Client: The target is an HPr domain-containing protein from Lachnospiraceae: MEIRIKLNTVKNAMLFATVCDNYEEDIDYICGRYQIDAKSILGIMGIGLERECTVVFHSEDEYVKNKFKEDMKLWIVEE

The starting antibody Fv, numbered sequentially along each chain, is: VH: QVQLVQSGAEVKKPGSSVKVSCKASGGTSSNYELSWVRQAPGQGLEYLGYIQHLFGHTRYNQKFKGRVTITADKSTSTAYMELSSLRSEDTAVYYCARWELYDDGSYIDVYWGQGTMVTVSS VL: DVVMTQSPLSLPVTLGQPASISCRSSQSQPPGTAELYLYWFQQRPGQSPRRLIYKASNRFSGVPDRFSGSGSGTDFTLKISRVEAEDVGVYYCMQIIKTTYTFGQGTKLEIK

Predicted starting complex, target first:
């Protein structure tokens, strides 16, 4: 599952990384050529916060995917 | 500029626990991640875990599973690391390291405490 | 399990001469990604570690420009263009992998 997000602030990034860490699944945070672990706040900060990125949630479970998408709601970029 | 002052040296017996403190001053950022790292005599650096200030989220090196607890007291700007079931190989200098995180996309500041010697002996 | 391997472990250098320290990660990363979370620290004798390099090649504020970092993928290098007496100490690379800090063994720099 791929979701486009924008974090904008450190507080949003810290919440995002914490929410991601509640999942056992691998979660990638992809911005241009960079691909890092979405659970790492220091990695996220290294990329920067003022850009749109793609979150890749690695699961085939529709229930878990839908729950993850709901958790990402605050940061989803609609276009 | 952030300064980190740690609690004083401790001598402990095997099987006991130790709690090391790390007090911050001088920092203006409320966004930080604070890590604990140790160094056995004549050895390299070994990561223990961290606490994120905003939500108190913690993560631990699995090597220390169940023995390390990291906490913080926001009212005193003090973080703590507790290591239980002490063994002689836990003899080390314990450091706190604080990563200051900034909204402008700069997270590049990291500050280290002076270290706390913990000696575990019979 | 990720291992960071430094070479050499002991580095005697003549004052004013260059020094080079290698750091190798056992885990491959996507191109351009590994350097985002690769750091160097310096520990002078009897002191706590202090910051040197972030993102593989960027000096922290206050770090002299004789220190430089480079590398990508699994191979990284710290260089000191002209070693000074105050540069004596142990140098550590560190990479953040899955939120875990993984340190190299350290390289002890000495003046011979």
């Amino acid at each position: 599952m791929e979701i486009r997000i924008k974090l904008n602030t450190v507080k949003n990034a810290m919440l995002f990384a914490t929410v991601c860490d509640n999942y056992e699944e691998d979660i990638d945070y992809i911005c241009g050529r960079y691909q890092i672990d979405a659970k790492s706040i220091l990695g996220i900060m290294g990329i920067g916060l003022e850009r749109e990125c793609t979150v890749v949630f690695h699961s085939e479970d529709e229930y878990v995917k839908n729950k993850f998408k709901e958790d990402m709601k605050l940061w989803i970029v609609e276009e | 500029q952030v300064q980190l002052v740690q609690s004083g040296a401790e001598v402990k017996k095997p099987g006991s626990s130790v709690k090391v403190s790390c007090k911050a001053s001088g920092g203006t950022s409320s966004n930080y991640e604070l890590s604990w790292v140790r160094q056995a005599p004549g050895q390299g650096l070994e990561y223990l875990g961290y606490i994120q200030h905003l939500f108190g989220h913690t993560r631990y090196n699995q090597k220390f599973k169940g023995r390390v607890t990291i906490t913080a007291d926001k009212s005193t700007s003090t973080a703590y690391m507790e290591l239980s079931s002490l063994r002689s190989e836990d003899t080390a200098v314990y450091y706190c390291a604080r990563w200051e995180l900034y909204d402008d996309g700069s997270y590049i500041d990291v500050y280290w405490g002076q270290g706390t010697m913990v000696t575990v002996s019979s | 399990d990720v291992v960071m391997t430094q070479s050499p472990l002991s580095l005697p250098v003549t004052l004013g001469q260059p020094a080079s320290i290698s750091c190798r990660s056992s885990q491959s990363q996507p191109p351009g990604t590994a350097e985002l979370y690769l750091y160097w620290f310096q520990q002078r004798p009897g002191q706590s570690p202090r910051r040197l390099i972030y993102k593989a090649s960027n000096r922290f504020s206050g770090v002299p420009d004789r220190f430089s970092g480079s590398g990508s993928g699994t191979d990284f290098t710290l260089k000191i263009s002209r070693v000074e007496a105050e540069d004596v100490g142990v140098y550590y690379c560190m990479q953040i992998i899955k939120t875990t800090y993984t340190f190299g063994q350290g390289t002890k720099l000495e003046i011979k």

Consultant: All structures and binding outcomes here are computed predictions, untested by experiment.

Client: What does light I96V with light K98G do?

Consultant: Predicted affinity decreases, so the start remains the working design. Light Val96 still touches target Leu42, but light position 98 trades a salt bridge with target Asp26 for a backbone hydrogen bond to target Ser40. Either substitution could be responsible.

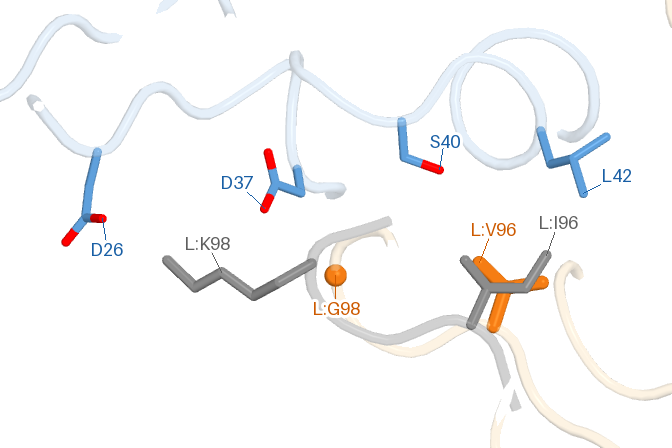
Light I96V and K98G near target Asp26, Ser40 and Leu42, with old side chains gray, new ones orange and target residues blue. Dashes in these pictures mark polar contacts in a single prediction; the discussion ignores those that don't recur across predictions.

Client: And light K98Y alone?

Consultant: It is predicted to impair binding. Tyrosine loses the salt bridge and finds no steady partner, while light Pro30 and Thr33 let go of target Gln35. The cost may therefore extend to a neighboring loop.

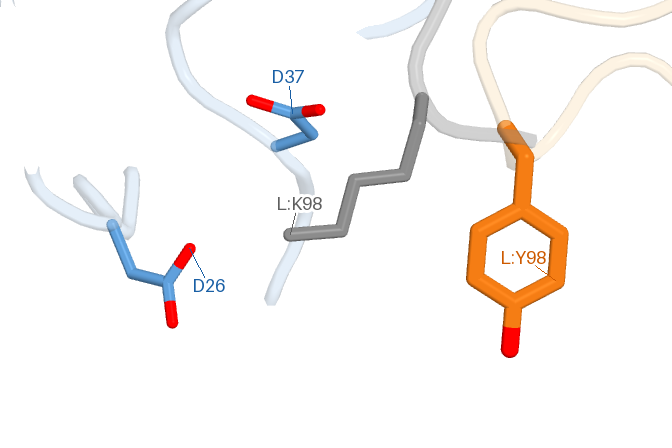
Light K98Y near target Asp26 and Asp37.

Client: What about light P30R?

Consultant: Predicted affinity is about the same, so proline stays. Packing against target Gln35 gives way to a salt bridge with target Asp28, apparently an even exchange.

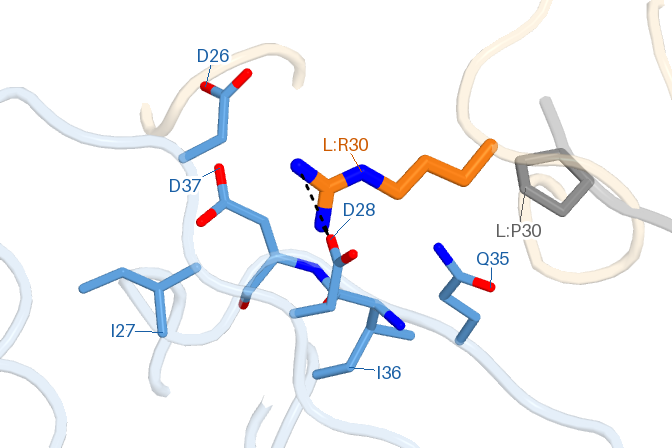
Light P30R near target Asp28 and Gln35, with the old binder overlaid on the new pose.

Client: How does heavy H57R with light L36I fare?

Consultant: It is level by the score and is not kept. Heavy Arg57 turns a hydrogen bond with target Asp21 into a salt bridge, but heavy Arg59 stops packing there. Light Ile36 retains target Tyr34 and Ile47 and adds Gly43 and Gly46, without evident net benefit.

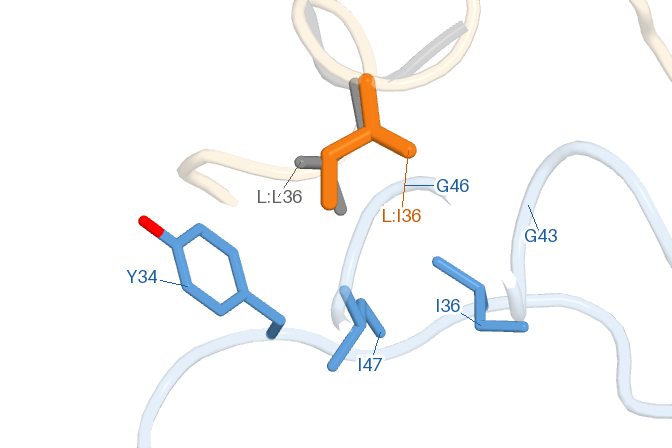
Light L36I near target Tyr34, Gly43, Gly46 and Ile47.

Client: Light I96Y with light K98N?

Consultant: This candidate is less likely to bind, by the model. Light Tyr96 reaches target Ser40 as well as Leu42, but neutral light Asn98 loses the salt bridge. Light Thr99 also leaves target Ser40, and heavy Asp103 loses its hydrogen bond to target Val10.

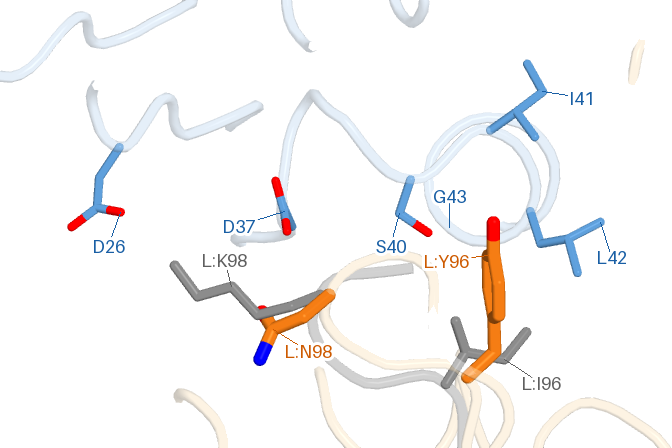
Light I96Y and K98N near target Asp26, Ser40 and Leu42.

Client: What happens with heavy D103Y, in CDR-H3?

Consultant: The predicted effect is negative. Aspartate hydrogen-bonds to the backbone of target Val10. Tyrosine instead bonds to target Glu50 and the Asn8 backbone, and rests against Leu49. This wider reach seems not to replace a short polar group's fit at Val10.

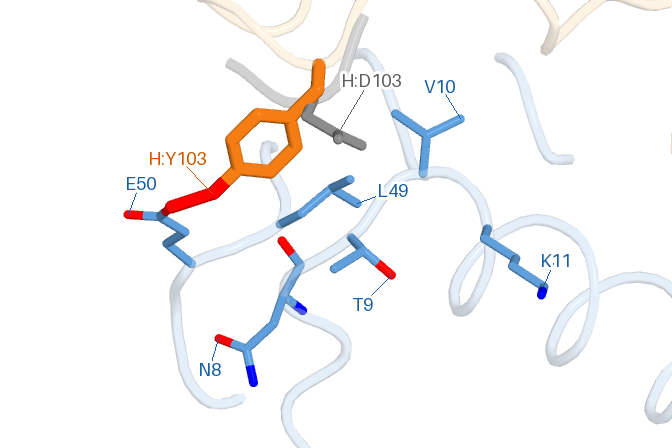
Heavy D103Y near target Asn8, Val10, Leu49 and Glu50.

Client: Heavy Y102N with light K98R?

Consultant: Predicted affinity decreases sharply. Originally, heavy Tyr102 only grazes target Val10 and Met45, and light Lys98 pairs with target Asp26. The candidate cannot be placed reliably, so contacts cannot explain the drop, which comes despite arginine preserving the charge.

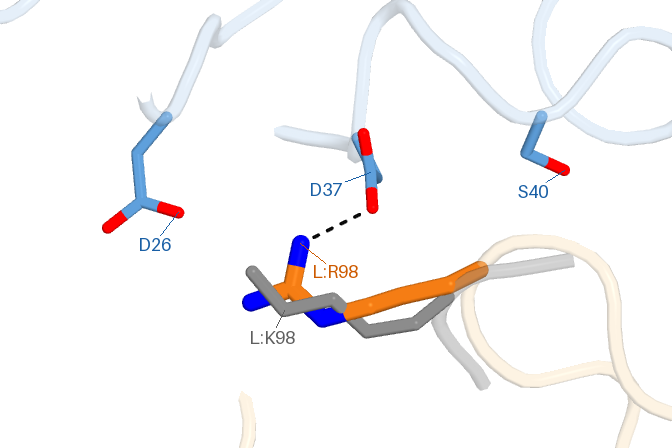
Light K98R near target Asp26, Asp37 and Ser40.

Client: Light K98E with light T99Y?

Consultant: This one is far inferior by the score, and its docking is uncertain. Glutamate might be repelled by target Asp26, and tyrosine might crowd target Lys39 and Ser40, where threonine fits. Neither idea is tested separately.

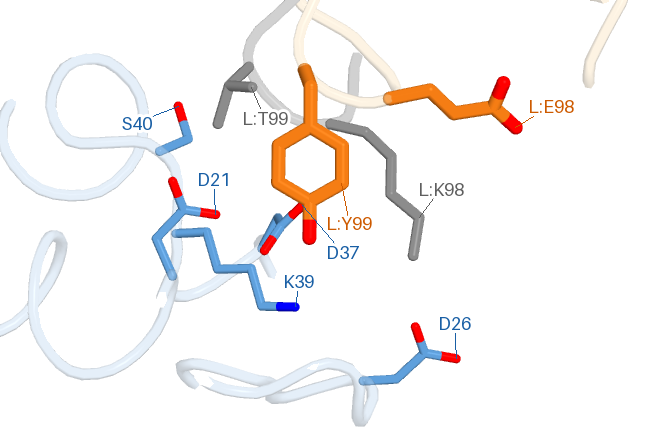
Light K98E and T99Y overlaid on the earlier pose, near target Asp26, Lys39 and Ser40.

Client: What of heavy R59Q with heavy D103H?

Consultant: Binding is much less likely, by the model, and no dependable arrangement emerges. The pair removes the arginine that bridges to target Asp21 and the aspartate that bonds to target Val10, plausibly weakening separate polar anchors at once.

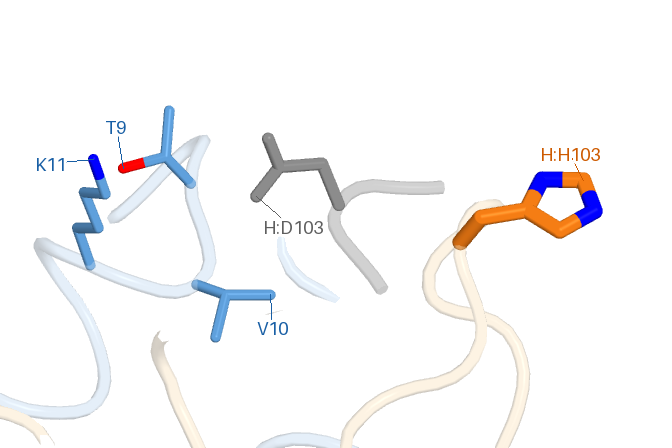
Heavy D103H overlaid on the earlier pose, near target Thr9, Val10 and Lys11.

Client: Heavy Y32R with heavy Y107L?

Consultant: Together they are predicted to impair binding. Heavy position 32 skims target Met14 either way, and heavy position 107 loses a faint touch on target Met45. Elsewhere, light Lys98 and Thr99 release target Asp26 and Ser40, so one or both tyrosines may help position the loops.

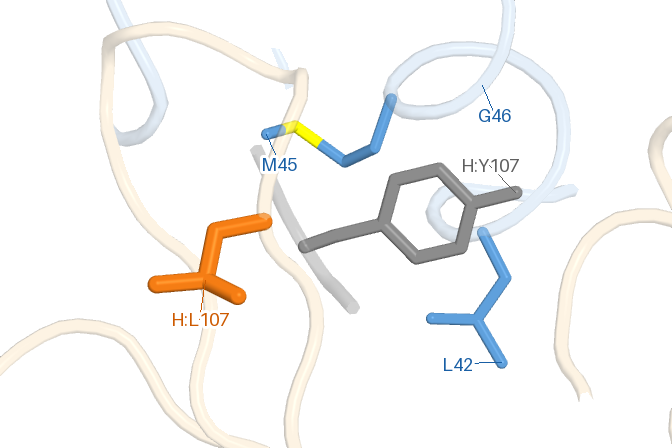
Heavy Y107L near target Leu42, Met45 and Gly46.

Client: Light P30S with light T99F?

Consultant: Predicted affinity decreases. Serine gives up proline's packing on target Gln35, while phenylalanine meets the same target Lys39 and Ser40 as threonine. The light Lys98 salt bridge and the packing of heavy Arg59 on target Asp21 also disappear.

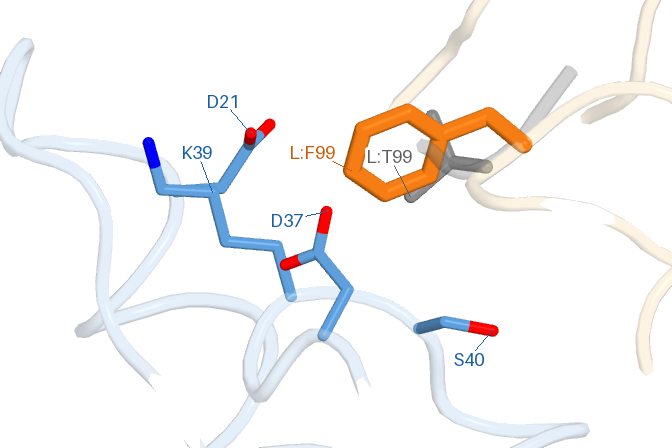
Light T99F near target Lys39 and Ser40.

Client: And heavy W99V?

Consultant: It is inferior by the score. Tryptophan lies against target Leu42, which the much smaller valine hardly reaches. That suggests bulk is needed here to cover this hydrophobic helix residue.

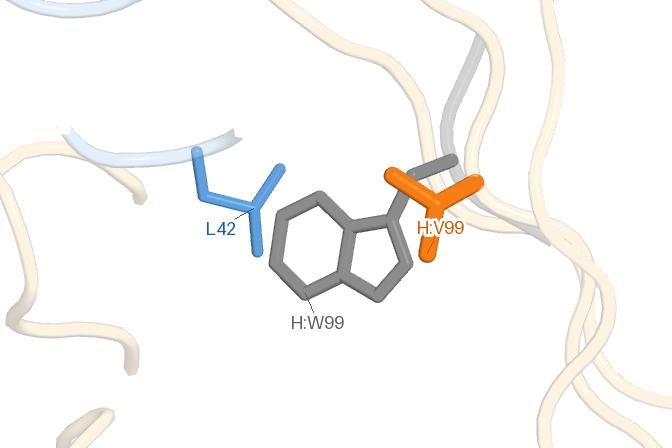
Heavy W99V near target Leu42.

Client: Heavy Q52L with heavy I108V?

Consultant: Predicted affinity increases, and this becomes the working design. Heavy Leu52 stays against target Met14 but gives up glutamine's hydrogen bonds to that residue's backbone and to target Thr18. Heavy Val108 meets target Met45, whereas isoleucine has no stable contact. Nonpolar packing on these methionines may outweigh the lost bonds and some lost packing by light Thr33, though neither substitution can be credited alone.

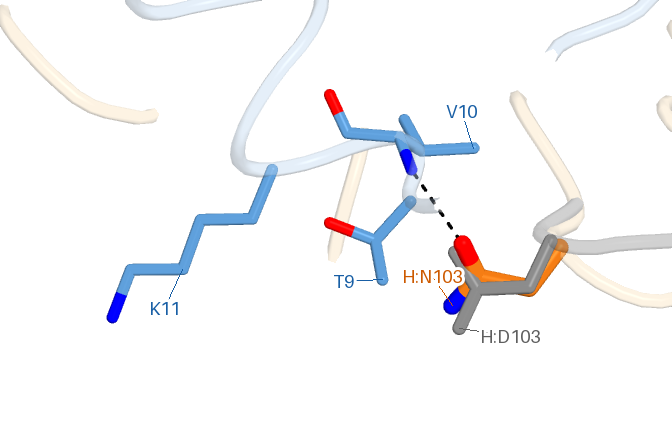
Heavy D103N near target Thr9, Val10 and Lys11.

Client: Heavy S30D with heavy D104E?

Consultant: The predicted effect is positive.Its explanation builds on two comparisons that precede it, both against the starting design: first heavy D103N with light P31Y, then the heavy Q52L and I108V pair just described.

Client: How does heavy D103N with light P31Y compare with the start?

Consultant: Predicted affinity is essentially unchanged. Asparagine preserves the hydrogen bond to the target Val10 backbone, suggesting that shape matters more than charge there. Light Tyr31 only brushes target Arg33 to Gln35, while light Pro30 and Lys98 lose their partners. Neither substitution is kept, so only heavy Q52L and I108V go forward from these comparisons.

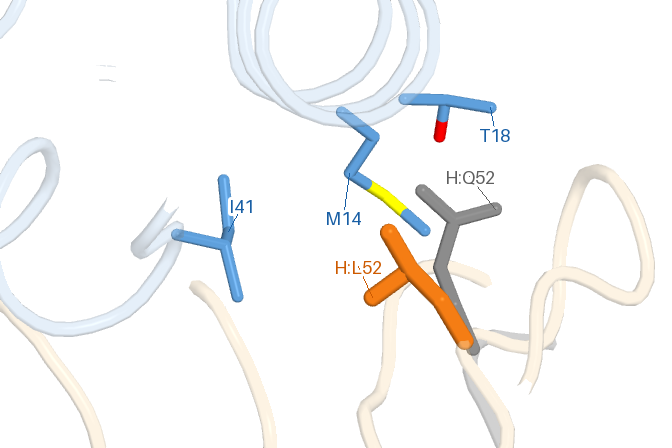
Heavy Q52L near target Met14, Thr18 and Ile41.

Client: On that background, what do heavy S30D and D104E change?

Consultant: They are predicted to improve binding, and both are kept. Their own contacts do not explain it: heavy Asp30 loses serine's hydrogen bond to target Lys11, and heavy position 104 has no steady partner either way. The benefit may be indirect, as heavy Leu101 gains target Ile41 and heavy Ser106 gains target Met45.

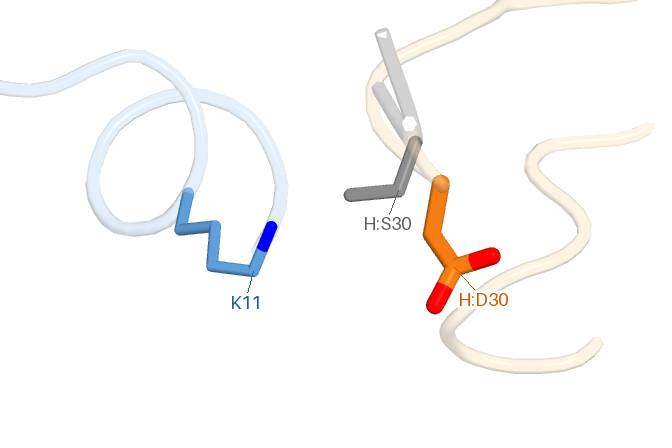
Heavy S30D near target Lys11.

Client: What does light K55T do?

Consultant: The predicted effect is neutral, and lysine stays. Threonine loses the packing and backbone hydrogen bond at target Gly46. Light Lys98 regains its salt bridge to target Asp26, absent by now from the working design, which may compensate.

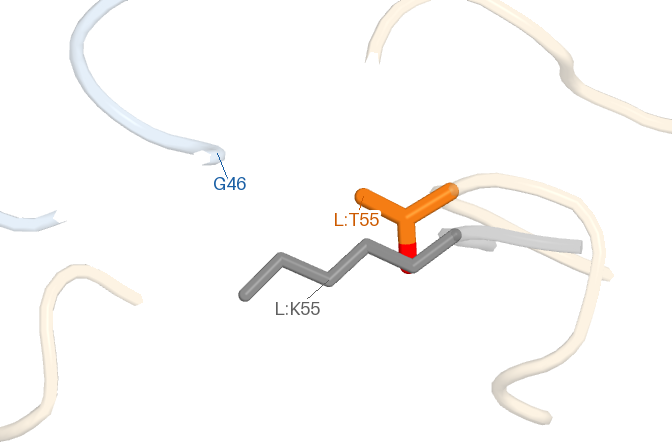
Light K55T near target Gly46.

Client: Heavy Y102L with heavy D103Y?

Consultant: The model makes this candidate less likely to bind. Heavy position 102 remains marginal, and heavy Tyr103 again swaps the target Val10 hydrogen bond for one to Glu50, consistent with its effect alone.

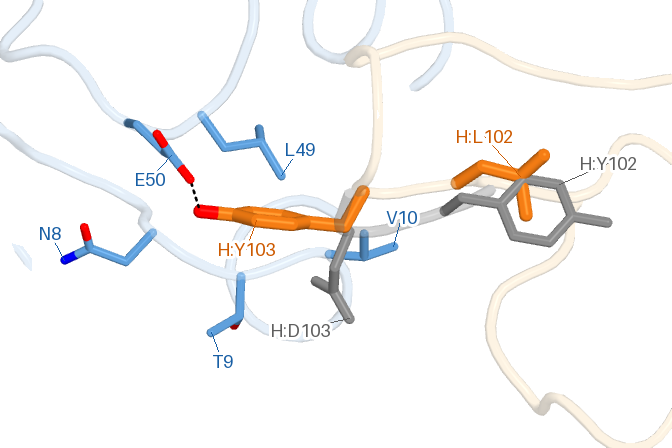
Heavy Y102L and D103Y near target Val10, Leu49 and Glu50.

Client: And light Y37L?

Consultant: It is superior by the score and joins the working design. Leucine leaves target Ile36 but stays on Gly43. Meanwhile heavy Leu52 gains target Ile41, heavy Asp103 target Thr9, and light Leu36 target Gly46. A smaller side chain may let the antibody settle closer against this glycine-bearing helix.

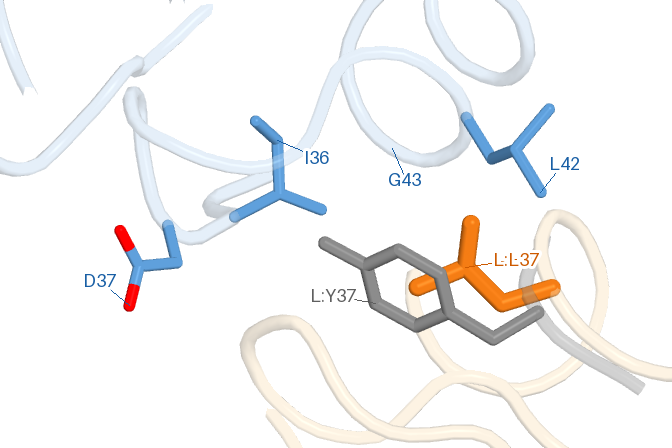
Light Y37L near target Ile36 and Gly43.

Client: Which design comes out best overall?

Consultant: The one carrying heavy S30D, Q52L, D104E and I108V with light Y37L. It is far superior to the start by the score, with a confidently predicted interface: VH: QVQLVQSGAEVKKPGSSVKVSCKASGGTSDNYELSWVRQAPGQGLEYLGYILHLFGHTRYNQKFKGRVTITADKSTSTAYMELSSLRSEDTAVYYCARWELYDEGSYVDVYWGQGTMVTVSS VL: DVVMTQSPLSLPVTLGQPASISCRSSQSQPPGTAELLLYWFQQRPGQSPRRLIYKASNRFSGVPDRFSGSGSGTDFTLKISRVEAEDVGVYYCMQIIKTTYTFGQGTKLEIK

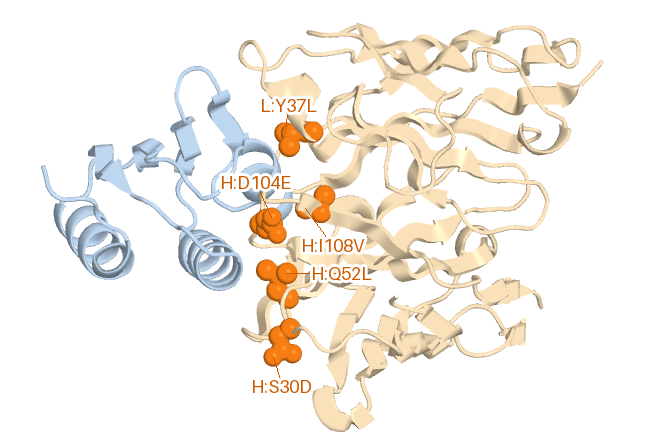
The final complex, with the target pale blue, the binder pale orange and side chains that differ from the start as orange spheres.

Client: So what does this target want from a binder?

Consultant: The predictions favor hydrophobic cover for its helices. Heavy Leu52, Leu54, Phe55, Leu101 and Val108 cover the patch around target Val10, Met14, Ile41 and Met45. Heavy Trp99, light Ile96 and light Tyr101 surround target Leu42, and leucines at light positions 36 and 37 suit the surface at target Gly43 and Gly46.

Around that core, they favor a short polar side chain at heavy position 103 for the target Val10 backbone, with heavy His57 and Arg59 facing target Asp21. Light Lys98 is worth keeping, since every candidate replacing it scores lower, although in the final design it meets target Asp37 and Ser40 rather than Asp26. The predictions argue against shrinking heavy Trp99 or putting a ring at heavy position 103 and, from paired substitutions only, against aromatics at light positions 96 and 99.